The target is a polymerase beta nucleotidyltransferase domain-containing protein from a Spirochaetota bacterium.

Target sequence: MSVDFGVDMKKVREFLKGKTEKRRLLLDERYERACRDFESIAGRVADELNPVRIYQWGSLLDRRRFSEISDIDIAVEGLNGPEEYFRTVGIAMDISSLPVDVVEMEKIPSDIADRIRKKGRIVYERKDQ

Starting nanobody, numbered sequentially along the chain: EVQLQASGGGLVQAGGSLRLSCAASGRTSDIKIMAWFRQAPGKEREFVTAIRWFDGSTSYTDSVKGRFTISRDNAKNTVYLEMNSLKPEDTAVYYCATKGVFYREIPTGGEEYDYWGQGTQVTVSS

Predicted starting complex, target first:
């Protein structure tokens, strides 16, 4: 005679399967939103501030690395003074409700900047004249 | 890697209209600019029009301004080319192309574009 605790393990497994699928769908939606927001931020920064380059880096490069706590990581090269940095952050906050990490390539440690150049992806470049 | 499929070409009389489509698949995060180029028999490939993905801003070669319209559907990763008031001079194979890095100005040189679709033939009879 089996002991009945009022818990059907098949129903528990089905419930957990449903939660896992819902979490996966929500994470996919968050990733897609983050990608769209990155593109909008990069485009507005490029048009408004005309920096030298904008890089995508971090977990946005690979959906498998993107999590519920992941930032939108954006690196910018060639901003002129702190006012342009603050404007970049303002643009990011206007466009996205997700966390955005804005770094200036000239102000981070050189080994980190080199890693972004090597592993990151350039999305915008200013043309030389 | 982005795969591009152009379609919608055909035979039309002068003054007529056609609508081309270019659907992108694969690594569509690499789409920053989508462009149409064309190549007539015996001529070099030339820029026709392009659209920037993030804001929909466009550029057109002078010979098609006012007659052709590029548009996009971001949800489908597709661009369209509405061609009106077609002329025999518009006869060409039309190619779509995409670029994964954008500039403030849309580039018009084919060498700037990373991925290319197979063409679709447009023939405009007199």

All structures and outcomes here are computed predictions, and none has been tested in the laboratory.

The first variant, K32Y in CDR1, is predicted to bind much more weakly than the starting design. The original lysine forms a salt bridge with the target's E39 and rests against V123, despite lying near the positive R121. Tyrosine is bulkier and uncharged, so it cannot keep that bridge. No reliable complex emerges, and the start remains the working design.

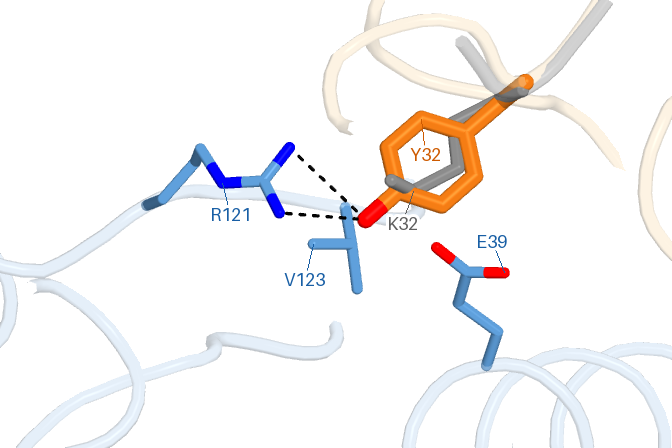
K32Y beside the target's E39, R121 and V123, with the old side chain gray, the new one orange and target residues blue. Here and below, any dashes link polar atoms that lie close in one sampled model; the description keeps to bonds found in a majority of the models.

S29V/D30N/V101T ranks lower and is set aside. In CDR1, V29 keeps the backbone hydrogen bond to the target's R121, but neutral N30 only grazes that arginine, where aspartate made a salt bridge. In CDR3, T101 retains valine's contacts with target residues 123 to 125 and hydrogen-bonds to the I122 backbone. The lost charge pair is a plausible cost, though the three changes cannot be separated.

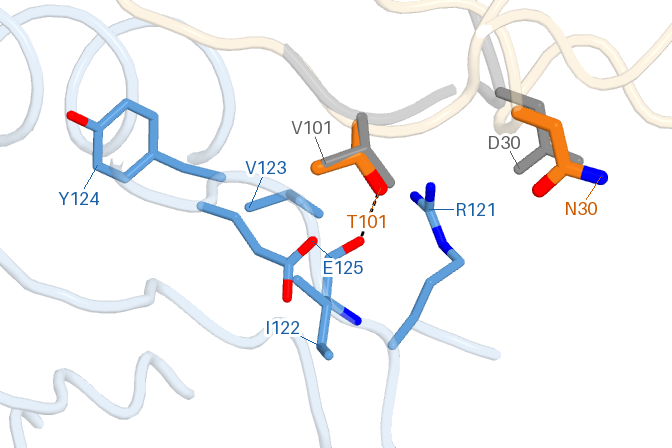
V101T and D30N with the target's R121 through E125.

K32R/F54L/G100P is expected to reduce affinity sharply. Arginine keeps the charge that pairs with the target's E39, but in a longer side chain. Leucine replaces the CDR2 ring lying on the target's G43, and proline stiffens CDR3 where glycine only skims I122 and V123. Without a dependable pose, any of them could be responsible.

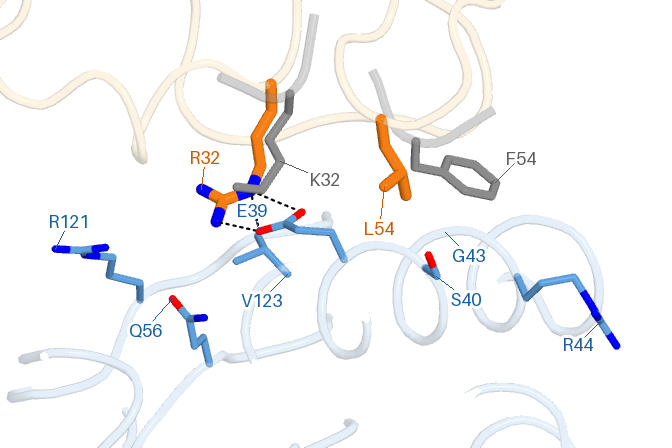
K32R and F54L among target residues including E39, G43 and V123.

K32S/Y103A/R104S also ranks far lower. It shortens three side chains: K32 with its salt bridge, Y103, which lies against the target's E125 and K127, and R104, which touches A46, N50 and Y124 and hydrogen-bonds to the D47 backbone. Removing so much contact may explain why no convincing complex is found.

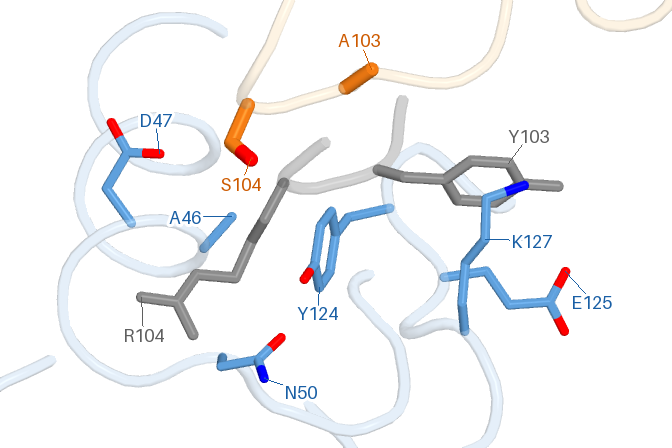
R104S and Y103A near the target's A46, D47, N50, Y124, E125 and K127.

R52S/F54I/G100I is predicted to impair binding severely. Serine cannot reproduce the salt bridge between R52 in CDR2 and the target's D47, while branched isoleucines replace a flat ring and a flexible glycine. The binder's placement becomes uncertain, so no single cause can be assigned. The working design is still the start.

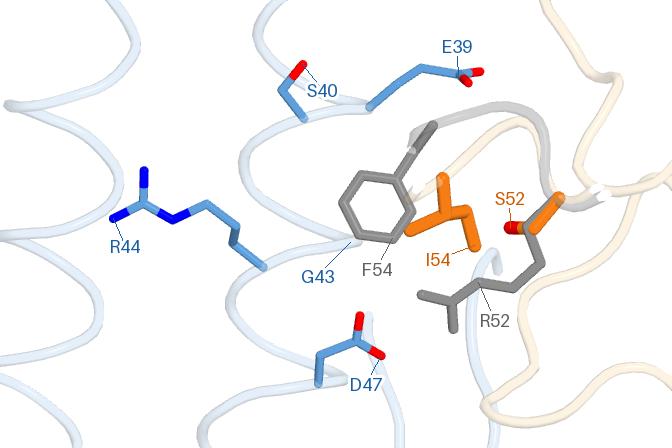
F54I and R52S, overlaid on the earlier design's pose, near the target's E39, G43 and D47.

F54Y/Y103S is predicted to bind more tightly and becomes the working design. Where phenylalanine touches only the target's G43, Y54 spreads across S40, G43, R44 and D47 and hydrogen-bonds to D47. Glycine leaves room on a helix for a ring to lie flat, and tyrosine's hydroxyl suits the polar surroundings. The binder's F102 also gains contact with D47. Meanwhile, S103 makes no lasting contact, and V101 loses its hold on the target's I122, V123 and E125.

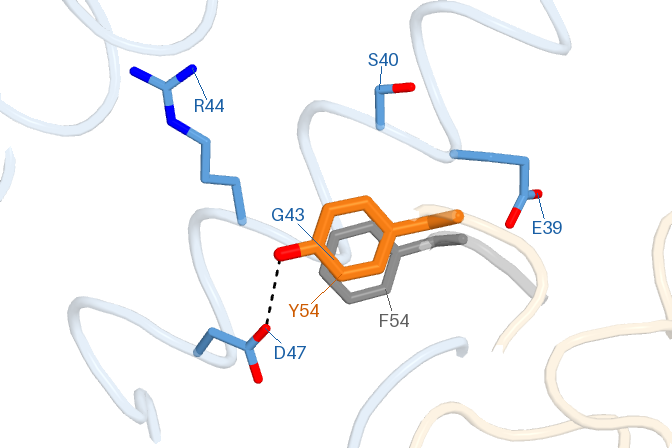
F54Y against the target's E39, S40, G43, R44 and D47.

Reversing one of those changes with S103Y leaves predicted affinity about the same. The ring again meets the target's E125 and K127, V101 recovers I122 and E125, and F102 gains a backbone hydrogen bond to E125 while losing contact with D47. Since either residue at 103 serves, the previous gain probably comes from F54Y. The working design keeps serine.

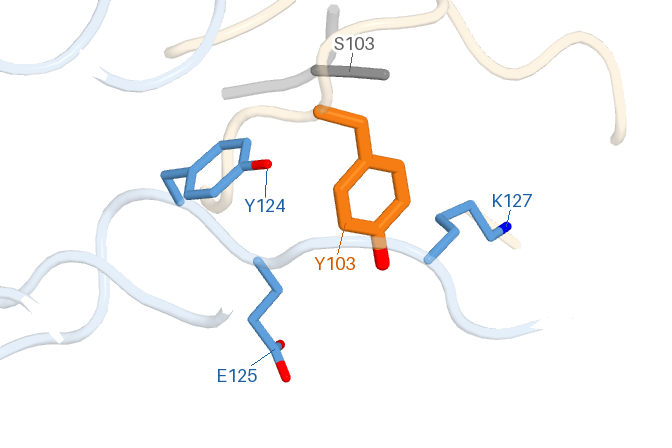
S103Y near the target's Y124, E125 and K127.

F102I/R104Q is expected to reduce affinity and is dropped. I102 keeps the backbone hydrogen bond to the target's V123 and still touches G43 and Y124, but exchanges A46 and D47 for A42 and closer contact with V123. The shorter Q104 retains N50 and a hydrogen bond to the A46 backbone, yet loses arginine's bond to the D47 backbone and its contact with Y124. The binder's V101 also shifts from Y124 to V123. Poorer coverage of D47 and Y124 may be the cost.

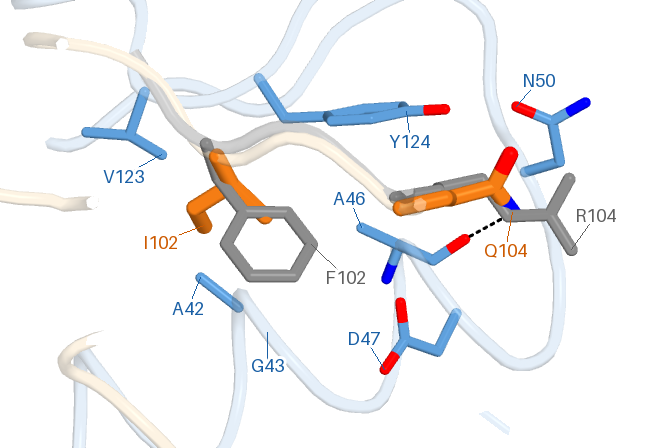
F102I and R104Q with target residues including G43, A46, D47, N50 and Y124.

K32S on its own ranks far lower, with no trustworthy pose. Serine has neither the charge to pair with the target's E39 nor lysine's long hydrocarbon stem to lean on V123. Together with K32Y, this suggests that the lysine is an anchor, and its loss could alone account for the earlier K32S/Y103A/R104S result.

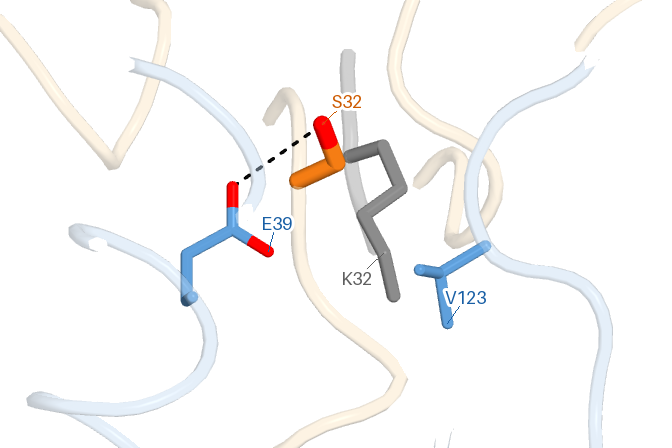
K32S beside the target's E39 and V123.

D30H/F102L/S103Y is predicted to improve binding, and all three changes enter the working design. H30 trades the salt bridge with the target's R121 for a hydrogen bond and close contact, so a negative charge is not essential here. The binder's S29 loses its bond to R121, but R27 no longer sits near that like charge. L102 gives up the helix contacts with G43, A46 and D47, stays against Y124, and pairs its backbone with both V123 and E125, as neighboring strands do. Y103 and V101 regain the contacts seen with S103Y alone. Because that change was neutral, the gain probably involves D30H, F102L or the combination.

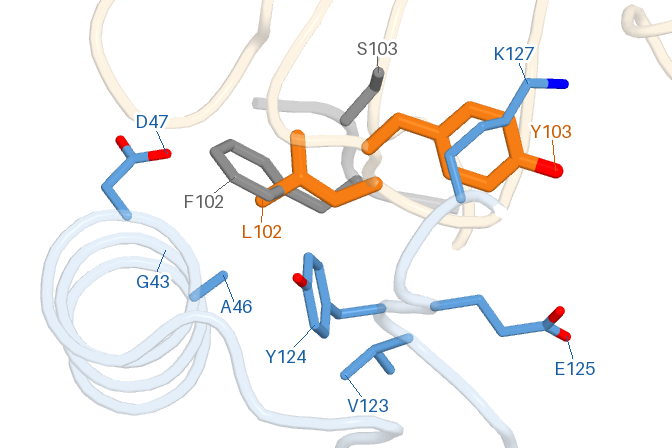
F102L and S103Y with target residues including G43, V123, Y124, E125 and K127.

G100Y/L102V/Y103W is predicted to bind far more weakly. It enlarges two CDR3 side chains beside the target's strand and puts a shorter, beta-branched residue where L102 pairs with V123 and E125. Crowding or a distorted loop could be responsible, but the complex is too uncertain to tell.

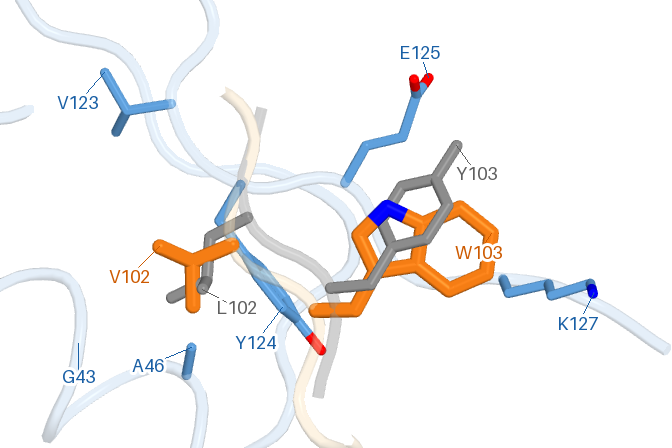
L102V and Y103W near the target's G43, A46, V123, Y124, E125 and K127.

E112D, later in CDR3, ranks about level with the working design and is not kept. Aspartate forms a salt bridge with the target's K127, which glutamate only brushes in this design. An exposed pair of charges may add little, since water already stabilizes both.

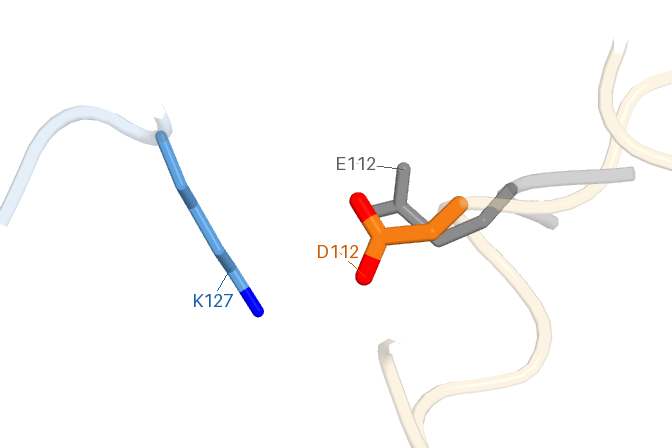
E112D with the target's K127.

K32S/V101S is expected to reduce affinity greatly and yields no reliable pose. Besides removing the bridge to the target's E39, it puts a small polar residue where valine rests on I122, Y124 and E125. K32S is already very damaging alone, so this says little about position 101.

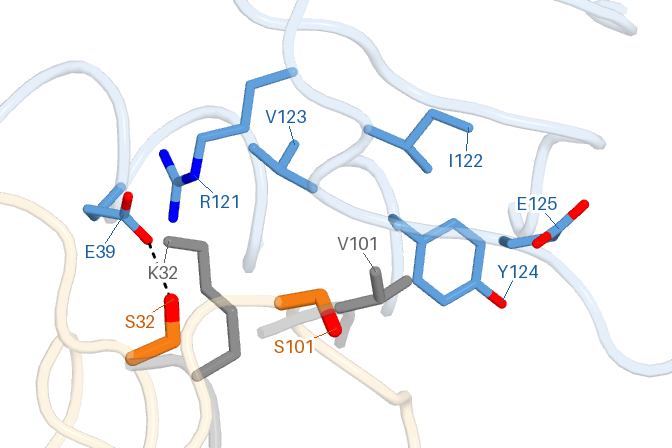
V101S and K32S near the target's E39 and R121 through E125.

The single change R104W ranks far lower. Arginine reaches along the target's A46, D47, N50 and Y124 and donates a hydrogen bond to the D47 backbone. A rigid, uncharged indole probably cannot match that reach and bonding geometry, and no credible complex is obtained.

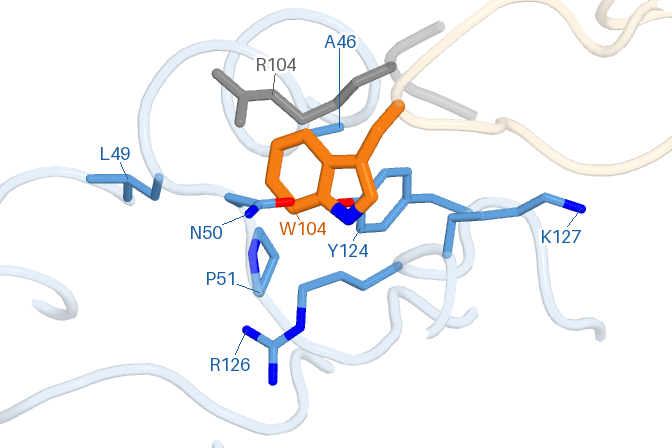
R104W, overlaid on the earlier design's pose, among target residues including A46, N50 and Y124.

G100D is expected to enhance affinity and joins the working design. Like glycine, aspartate makes only glancing contact with the target's R121, I122 and V123, so the contacts do not explain the gain. An effect on loop shape or longer-range attraction to R121 is conceivable.

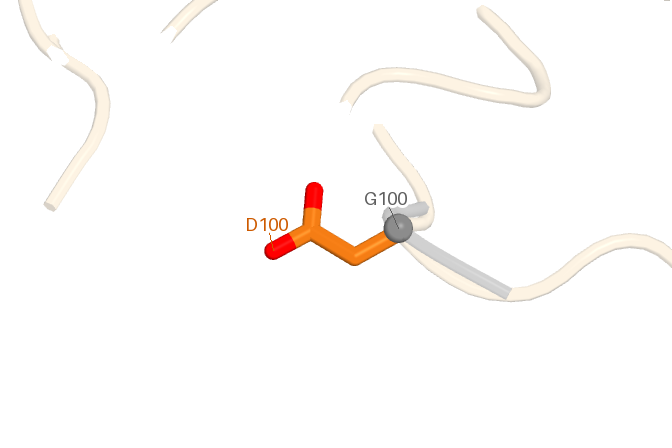
G100D, with no target residue close enough to be drawn.

Y54W/R104M is predicted to impair binding severely, leaving the pose unresolved. Tryptophan lacks the hydroxyl of Y54, which hydrogen-bonds to the target's D47 and the G43 backbone. Methionine is long and flexible but cannot donate arginine's hydrogen bonds to the A46 and D47 backbone. Either loss could matter, and neither change is kept.

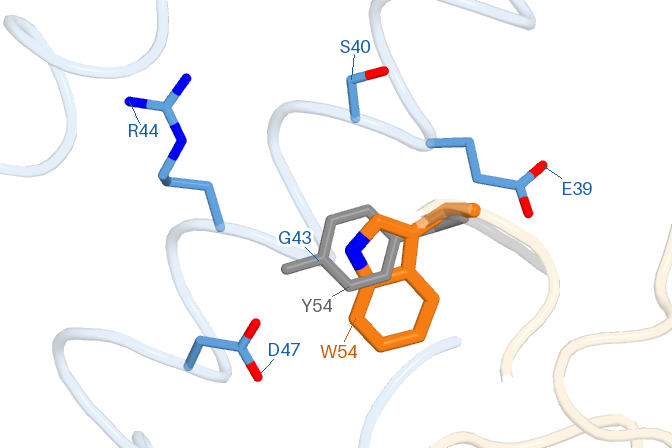
Y54W beside the target's E39, S40, G43, R44 and D47.

The best design overall carries D30H/F54Y/G100D/F102L. It ranks far higher than the start, and its interface is predicted with confidence.

Final sequence: EVQLQASGGGLVQAGGSLRLSCAASGRTSHIKIMAWFRQAPGKEREFVTAIRWYDGSTSYTDSVKGRFTISRDNAKNTVYLEMNSLKPEDTAVYYCATKDVLYREIPTGGEEYDYWGQGTQVTVSS

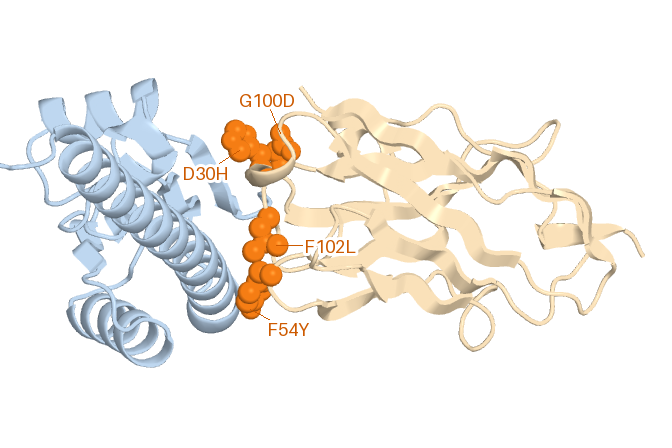
The whole final complex, with the target pale blue, the binder pale orange and side chains that differ from the start as orange spheres.

The predictions favor a binder that grips both the target's helix from E39 to D47 and its strand from R121 to E125. The clearest requirements are lysine at binder position 32, reaching E39 and V123, and arginine at 104, bonding to the backbone at the helix end. Tyrosine at 54 suits the surface around G43 and D47. R52 supplies another salt bridge to D47, though it is never tested alone.

Along the target's strand, the favored design uses valine at 101, leucine with backbone pairing at 102, and histidine at 30 against R121. Aspartate is preferred to glycine at 100 for unclear reasons, while 103 tolerates tyrosine or serine and 112 either acidic residue. The predictions argue most directly against replacing K32 or putting tryptophan at 104. Proline or large hydrophobic residues at 100, and leucine, isoleucine or tryptophan at 54, also warrant caution, although they appear only alongside other changes.